# Tuning an antibody Fv against RnfH

Target, protein RnfH from Pseudomonadota: MKIGVVYALPSRQSWLSIDVPEGTTVKEAIQKSGILNQFPEIDLETQKVGIFGKAAALDAVVEEGARIEIYRPITVDPKTVKRRAAPEAPAAGGTES

Starting Fv: VH: QVQLQESGPGLVKPSETLSLTCTVSGFSIKGDFWHWVRQAPGKGLEWLGVIESKGGALYNTPFTSRLTISVDTSKNQFSLKLSSVTAADTAVYYCARDGTQDFDHWGQGTLVTVSS VL: EIVLTQSPDFQSVTPKEKVTITCRASQSVFKILHWYQQKPDQSPKLLIKHATQSVSGIPSRFSGSGSGTDFTLTINSLEAEDAATYYCQQGLDGLWTFGQGTKLEIK

Predicted complex (target, then binder):
Amino acid sequence: MKIGVVYALPSRQSWLSIDVPEGTTVKEAIQKSGILNQFPEIDLETQKVGIFGKAAALDAVVEEGARIEIYRPITVDPKTVKRRAAPEAPAAGGTES
Amino acid sequence: QVQLQESGPGLVKPSETLSLTCTVSGFSIKGDFWHWVRQAPGKGLEWLGVIESKGGALYNTPFTSRLTISVDTSKNQFSLKLSSVTAADTAVYYCARDGTQDFDHWGQGTLVTVSS
Amino acid sequence: EIVLTQSPDFQSVTPKEKVTITCRASQSVFKILHWYQQKPDQSPKLLIKHATQSVSGIPSRFSGSGSGTDFTLTINSLEAEDAATYYCQQGLDGLWTFGQGTKLEIK
Repeated sequence: MKIGVVYALPSRQSWLSIDVPEGTTVKEAIQKSGILNQFPEIDLETQKVGIFGKAAALDAVVEEGARIEIYRPITVDPKTVKRRAAPEAPAAGGTES
Repeated sequence: QVQLQESGPGLVKPSETLSLTCTVSGFSIKGDFWHWVRQAPGKGLEWLGVIESKGGALYNTPFTSRLTISVDTSKNQFSLKLSSVTAADTAVYYCARDGTQDFDHWGQGTLVTVSS
Repeated sequence: EIVLTQSPDFQSVTPKEKVTITCRASQSVFKILHWYQQKPDQSPKLLIKHATQSVSGIPSRFSGSGSGTDFTLTINSLEAEDAATYYCQQGLDGLWTFGQGTKLEIK
């Protein structure tokens, strides 16, 4: 089944499409995509992930056509501290959802 | 068995919005990712953007301010709107299905001419 | 941005001969590189995916090789119908980008 893995930085972004078996988890899909090799700074222990813009657990099973999003680390700048922990950062590529 | 067909006006005036629709048949749009690619006359291929069935999209950087891709799952269609067009936007526009980072199915393409 | 550079831009070729087209990436794309054939007034057609993988319905004379930054499309016994423009493409790093194309003509 086909799934997508997305990560976006201000100057660089990636959307990787891969085929995975049924029953594949979010974590397994991220690892299989190769996105961690492209972006070695990604740390799944500290960065949130989502499916279709909704927070998801790493052990959640993905369904066909899912877009898995790895969110940027939350910035703790005192000037910008609001409820910015939400998944807005992955939409930097012009998402319309 | 998957078929894609572009439709829309072949002539658009400068500064107006180019609008195209891709109709997908033989496969559900929900299970996949869908691309727009264009080719100016005598030029190479240029990727414009990708969308998934719930409206999450990614656009090629030069187009982020002018391009909107949308999806209508009830009609099994996805669409392109490109605002503020110029003669540089004259091209054949293709819709395509994502394979695994490749484009495994393409529409026939539709020529859009931007002319006053 | 990953830039794909094809070589040659143009080649006049003889039927039955082996033809080689190269694609060089400005940085590693691993094996995520794909090849397309486009005939005049037609849409592109996928020939090879993931550097080396065959595509259903594509003649076996088409093959691909390479990984990292250097990739090759080979036509082992050229046929007249293979006169076309060939493109390489990657989608690894933020954008789906194409090489500039290689035009093959029959002598």

The site centers on the target strands carrying Lys2 and Trp15 through Asp19. VH Phe33, Val50, Glu52 and Leu58 gather around target Trp15 with VL Trp96, while VH Asp32 forms a salt bridge with target Lys2. CDR-H3 hydrogen-bonds along the strand around target Ser17, and CDR-L3 reaches target Ser14 and Gln38.

All structures and effects on binding here are computed, not measured, and reflect how a structure prediction model judges the interface. Numbering is sequential along each chain. Each step makes one mutation in the incumbent, the best design so far.

## 1. What does VH K54R do in CDR-H2?

Result: It is expected to help, and the variant becomes the incumbent. Arginine lies against target Phe52, as lysine does, while VH Thr100 loses contact with target Asp19. Arginine keeps the positive charge, and its flat guanidinium group may suit the aromatic ring better.

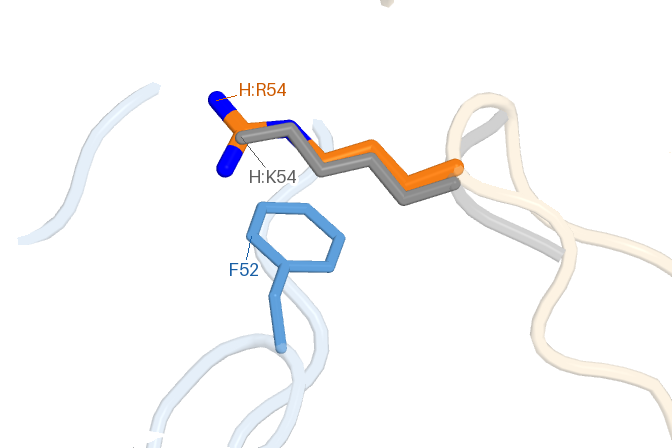
VH K54R beside target Phe52, with the old side chain gray, the new one orange and target residues blue. Only one of the repeated predictions is pictured each time, with dashes for its possible hydrogen bonds; only those that persist from model to model count as bonds in the text.

## 2. How does VH G31S fare in CDR-H1?

Result: This mutation is expected to help and is carried forward. Glycine only grazes target Lys2, Glu64 and Gly65, whereas serine rests against Glu64 and hydrogen-bonds to it, a plausible source of the gain. As the pose shifts, VH Asp98 gains a salt bridge with target Lys2, and VH Thr100 loses its packing against target Ser17.

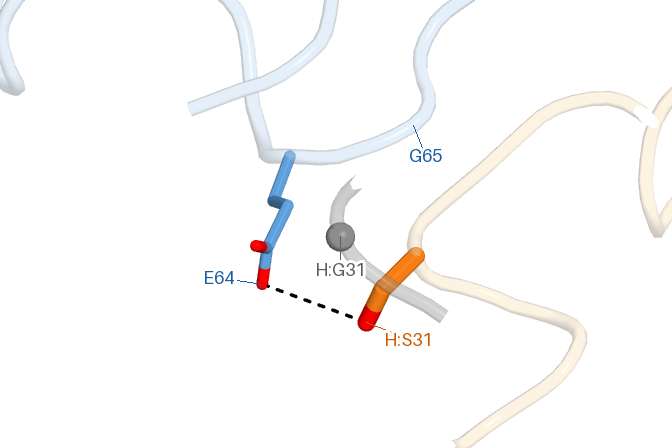
VH G31S with target Glu64 and Gly65.

## 3. What follows from VH L58E in CDR-H2?

Result: It is expected to hurt greatly, so the incumbent stays. Leucine sits against target Gln13 and Trp15, but with glutamate no reliable binding pose emerges. A carboxylate is probably a poor substitute for nonpolar cover over the tryptophan ring.

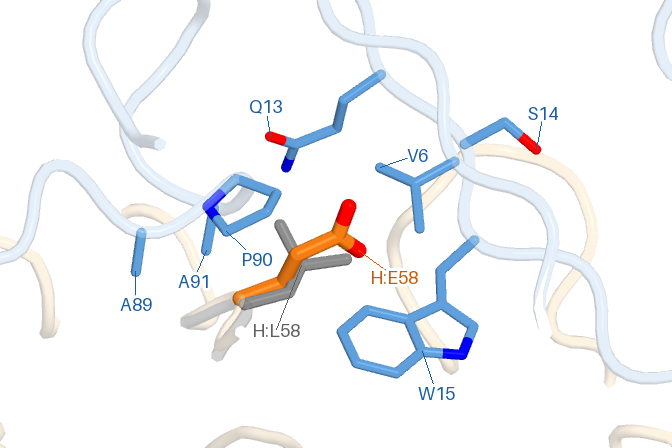
VH L58E overlaid on the earlier pose, near target Gln13, Ser14 and Trp15.

## 4. What is the effect of VH R54M?

Result: Methionine is expected to hurt badly and is not kept. Arginine contacts target Phe52, whereas this variant cannot be placed with confidence. Methionine is long and flexible but neutral, which suggests that positive charge matters here as well as packing.

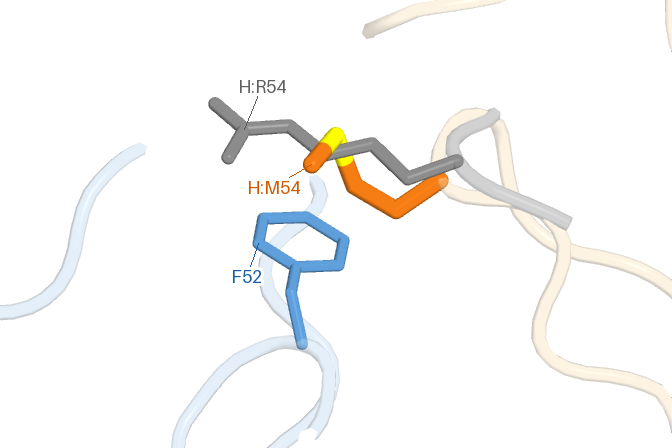
VH R54M overlaid on the earlier pose, beside target Phe52.

## 5. How does CDR-H3 respond to VH Q101E?

Result: The change is expected to hurt severely, and glutamine stays. VH Gln101 hydrogen-bonds to the backbone of target Trp15 and Ser17 and lies against Leu16 and Ser17. The variant has no dependable pose. Glutamate is similar in shape but lacks the amide hydrogen-bond donor, which pairing with this strand probably requires.

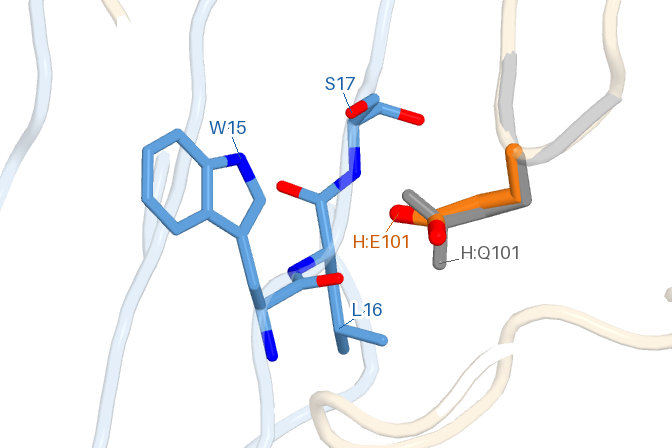
VH Q101E overlaid on the earlier pose, with target Trp15, Leu16 and Ser17.

## 6. What happens with VH R54T?

Result: The incumbent holds, as threonine is expected to hurt greatly. Arginine's contact with target Phe52 gives way to an uncertain pose. Short, branched and neutral, threonine likely lacks both the reach and the charge this position favors.

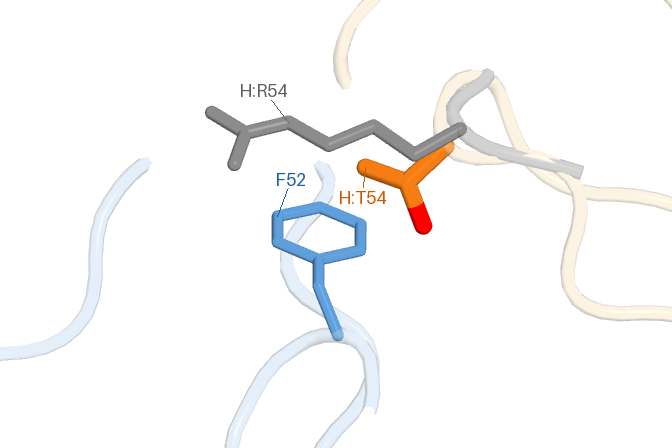
VH R54T overlaid on the earlier pose, beside target Phe52.

## 7. What does VH D32Y do in CDR-H1?

Result: It is expected to hurt badly and is dropped. Tyrosine still touches target Lys2 but cannot form aspartate's salt bridge. In the shifted pose, VH Asp98 loses its salt bridge and backbone hydrogen bond to that lysine, and VH Gln101 loses packing against target Ser17. One charge pair thus appears to support several nearby contacts.

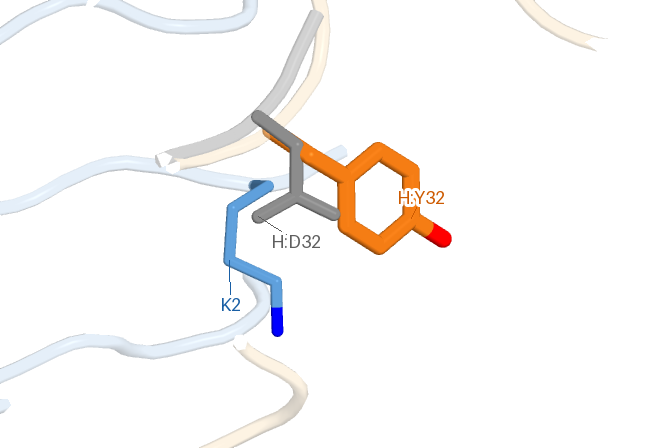
VH D32Y with target Lys2.

## 8. How does VH R54Y compare?

Result: Tyrosine is expected to hurt severely, so arginine remains. A ring could in principle replace arginine against target Phe52, yet no convincing pose is found. Three different neutral replacements now fare poorly, strengthening the inference that charge matters.

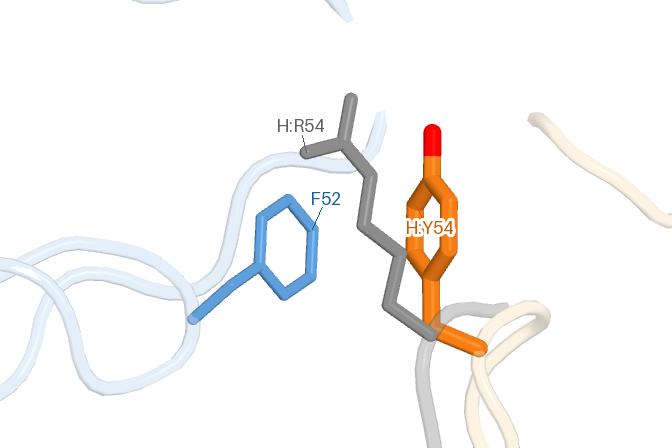
VH R54Y with target Phe52.

## 9. What comes of VL L95N in CDR-L3?

Result: This mutation is expected to hurt and is set aside. Neither residue keeps a consistent contact with the target. The pose shifts and VH Thr100 regains packing against target Ser17, but the contacts do not explain the decline.

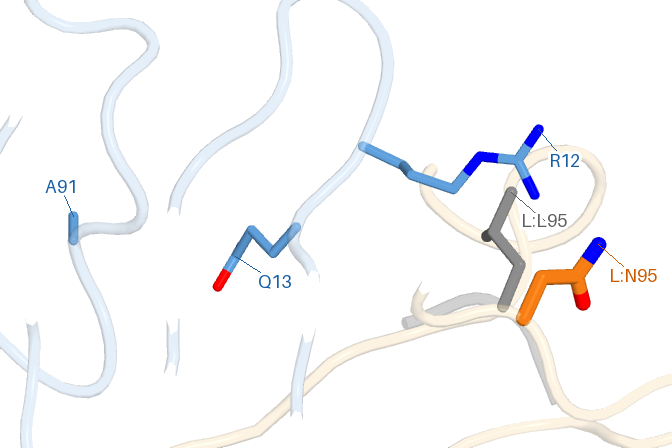
VL L95N with target Arg12, Gln13 and Ala91.

## 10. How does VH G99E fare in CDR-H3?

Result: It is expected to hurt greatly, leaving the incumbent in place. Glycine makes a backbone hydrogen bond to target Lys2, while the variant has no reliable pose. An acid near lysine looks attractive, but the loop may need glycine's small size or backbone freedom.

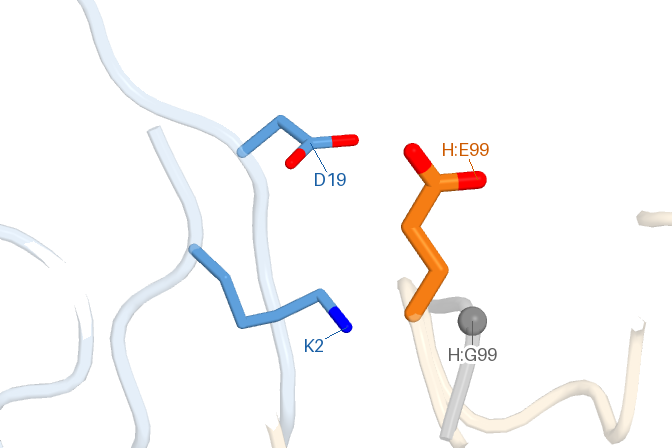
VH G99E overlaid on the earlier pose, with target Lys2 and Asp19.

## 11. What is the effect of VH V50K in CDR-H2?

Result: Lysine is expected to hurt badly and is not adopted. Valine offers target Trp15 a compact nonpolar surface, and with lysine the complex becomes uncertain. Burying a long, charged side chain beside that ring is probably costly.

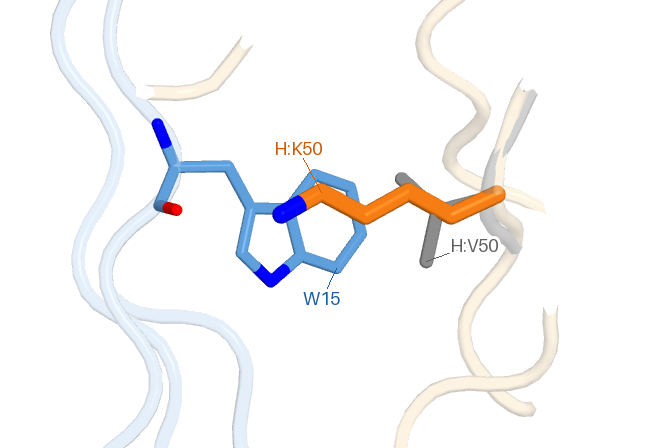
VH V50K overlaid on the earlier pose, beside target Trp15.

## 12. What does VL G91L do in CDR-L3?

Result: The substitution is expected to hurt severely, so glycine stays. Glycine only brushes target Trp15, and leucine yields no trustworthy pose. The larger residue may crowd the binder's own loops, though the contacts do not establish this.

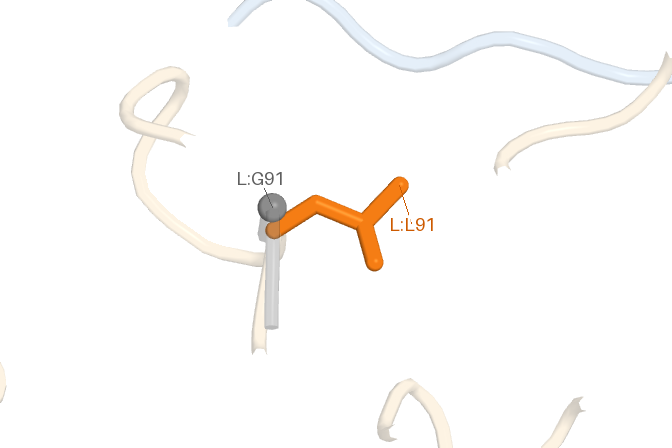
VL G91L overlaid on the earlier pose, with no target residue close enough to draw.

## 13. What happens with VH G99T?

Result: Threonine is expected to hurt greatly and is discarded. Glycine's backbone bond to target Lys2 again gives way to an unresolved pose. Since a neutral residue fares poorly too, space or loop shape seems a likelier cause than charge.

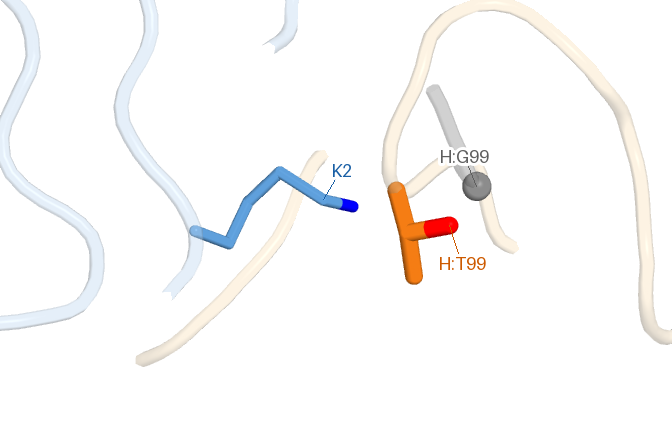
VH G99T overlaid on the earlier pose, beside target Lys2.

## 14. How does CDR-H2 respond to VH G56E?

Result: The incumbent stands, with glutamate expected to hurt badly. Glycine makes only glancing contact with target Trp15 and Arg67, and the variant cannot be placed reliably. Any attraction to that arginine may be outweighed by distortion of the loop.

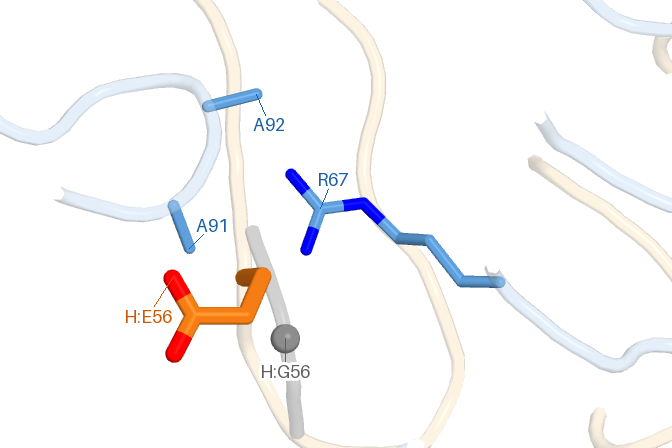
VH G56E with target Arg67, Ala91 and Ala92.

## 15. What follows from VH F33W in CDR-H1?

Result: It is expected to hurt severely, and phenylalanine is retained. VH Phe33 nestles among target Lys2, Ile3, Gly4, Trp15, Ser17 and Gly65. Tryptophan gives no dependable pose, suggesting that this hollow cannot take the larger ring system.

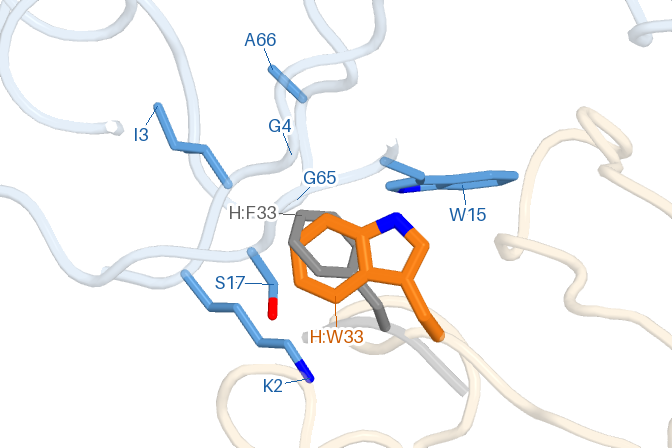
VH F33W with target Lys2, Ile3, Gly4, Trp15, Ser17 and Gly65.

## 16. What comes of VL G94L in CDR-L3?

Result: Leucine is expected to hurt greatly and is not carried forward. Glycine skims target Gln13, Ser14 and Trp15, while the variant's placement is uncertain. The loop may pass too close to the target here to admit a bulky side chain.

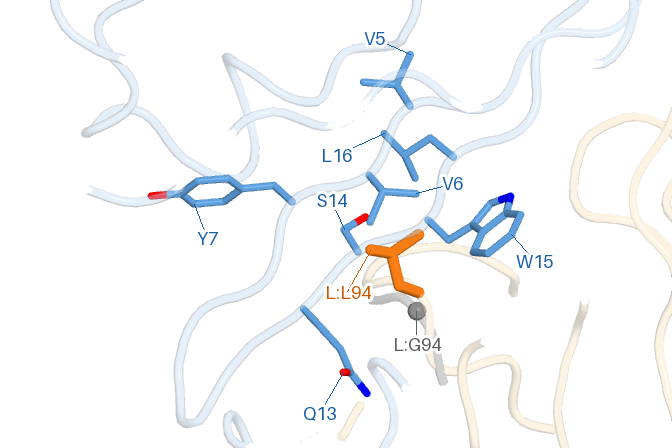
VL G94L overlaid on the earlier pose, near target Tyr7, Gln13, Ser14 and Trp15.

## 17. How does VL L92Y fare in CDR-L3?

Result: It is expected to help, giving a new incumbent. Tyrosine keeps leucine's packing and backbone hydrogen bond with target Gln38, which lies in a helix. The pose shifts, and the backbone bond to target Ser14 passes from this position to VL Asp93. The broad ring may seat the loop better against the glutamine.

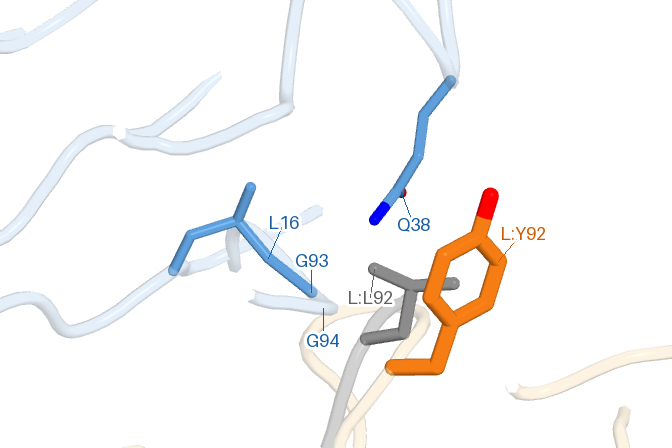
VL L92Y with target Leu16, Gln38, Gly93 and Gly94.

## 18. What is the effect of VL L95T?

Result: Threonine is expected to hurt badly, so the incumbent is unchanged. Leucine now lightly touches target Gln13, whereas threonine has no consistent target contact and the pose shifts. These contacts explain little. With both polar replacements faring worse, leucine may be supporting the binder's own structure.

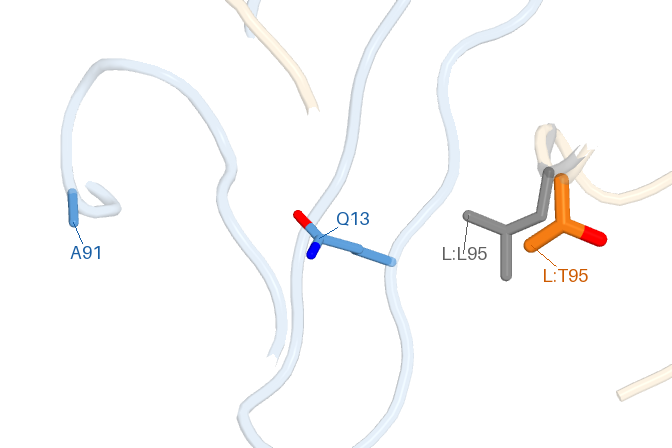
VL L95T with target Gln13 and Ala91.

## Which design comes out best?

The best design combines VH K54R, VH G31S and VL L92Y. Together they are expected to help greatly relative to the start, and the interface is predicted with confidence. In this complex, VH Arg54 also forms a salt bridge with target Glu63, consistent with the apparent preference for positive charge there.

Final Fv: VH: QVQLQESGPGLVKPSETLSLTCTVSGFSIKSDFWHWVRQAPGKGLEWLGVIESRGGALYNTPFTSRLTISVDTSKNQFSLKLSSVTAADTAVYYCARDGTQDFDHWGQGTLVTVSS VL: EIVLTQSPDFQSVTPKEKVTITCRASQSVFKILHWYQQKPDQSPKLLIKHATQSVSGIPSRFSGSGSGTDFTLTINSLEAEDAATYYCQQGYDGLWTFGQGTKLEIK

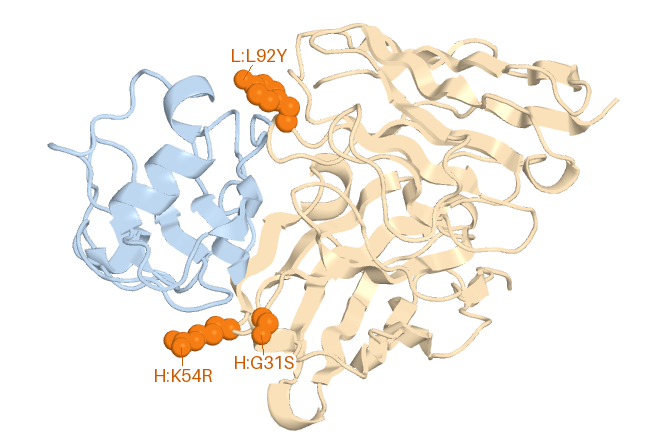
The whole final complex, with the target pale blue, the binder pale orange and side chains that differ from the start as orange spheres.

## What does RnfH want from a binder?

The predictions favor close, largely nonpolar packing around target Trp15, supplied by VH Phe33, Val50 and Leu58 and VL Trp96. Around this core they favor matched charges: acidic VH Asp32 and Asp98 at target Lys2, and arginine at VH 54 beside target Phe52 and Glu63. An amide at VH 101 suits the target's strand backbone, a small hydroxyl-bearing residue at VH 31 suits target Glu64, and tyrosine at VL 92 suits target Gln38.

They disfavor charges at VH 50, 58 and 101, a larger ring at VH 33, and the neutral replacements tried at VH 32 and 54. They also favor preserving residues that make little side-chain contact with the target: leucine at VL 95, and the glycines at VH 56, VH 99, VL 91 and VL 94, where every added side chain tried is expected to hurt greatly.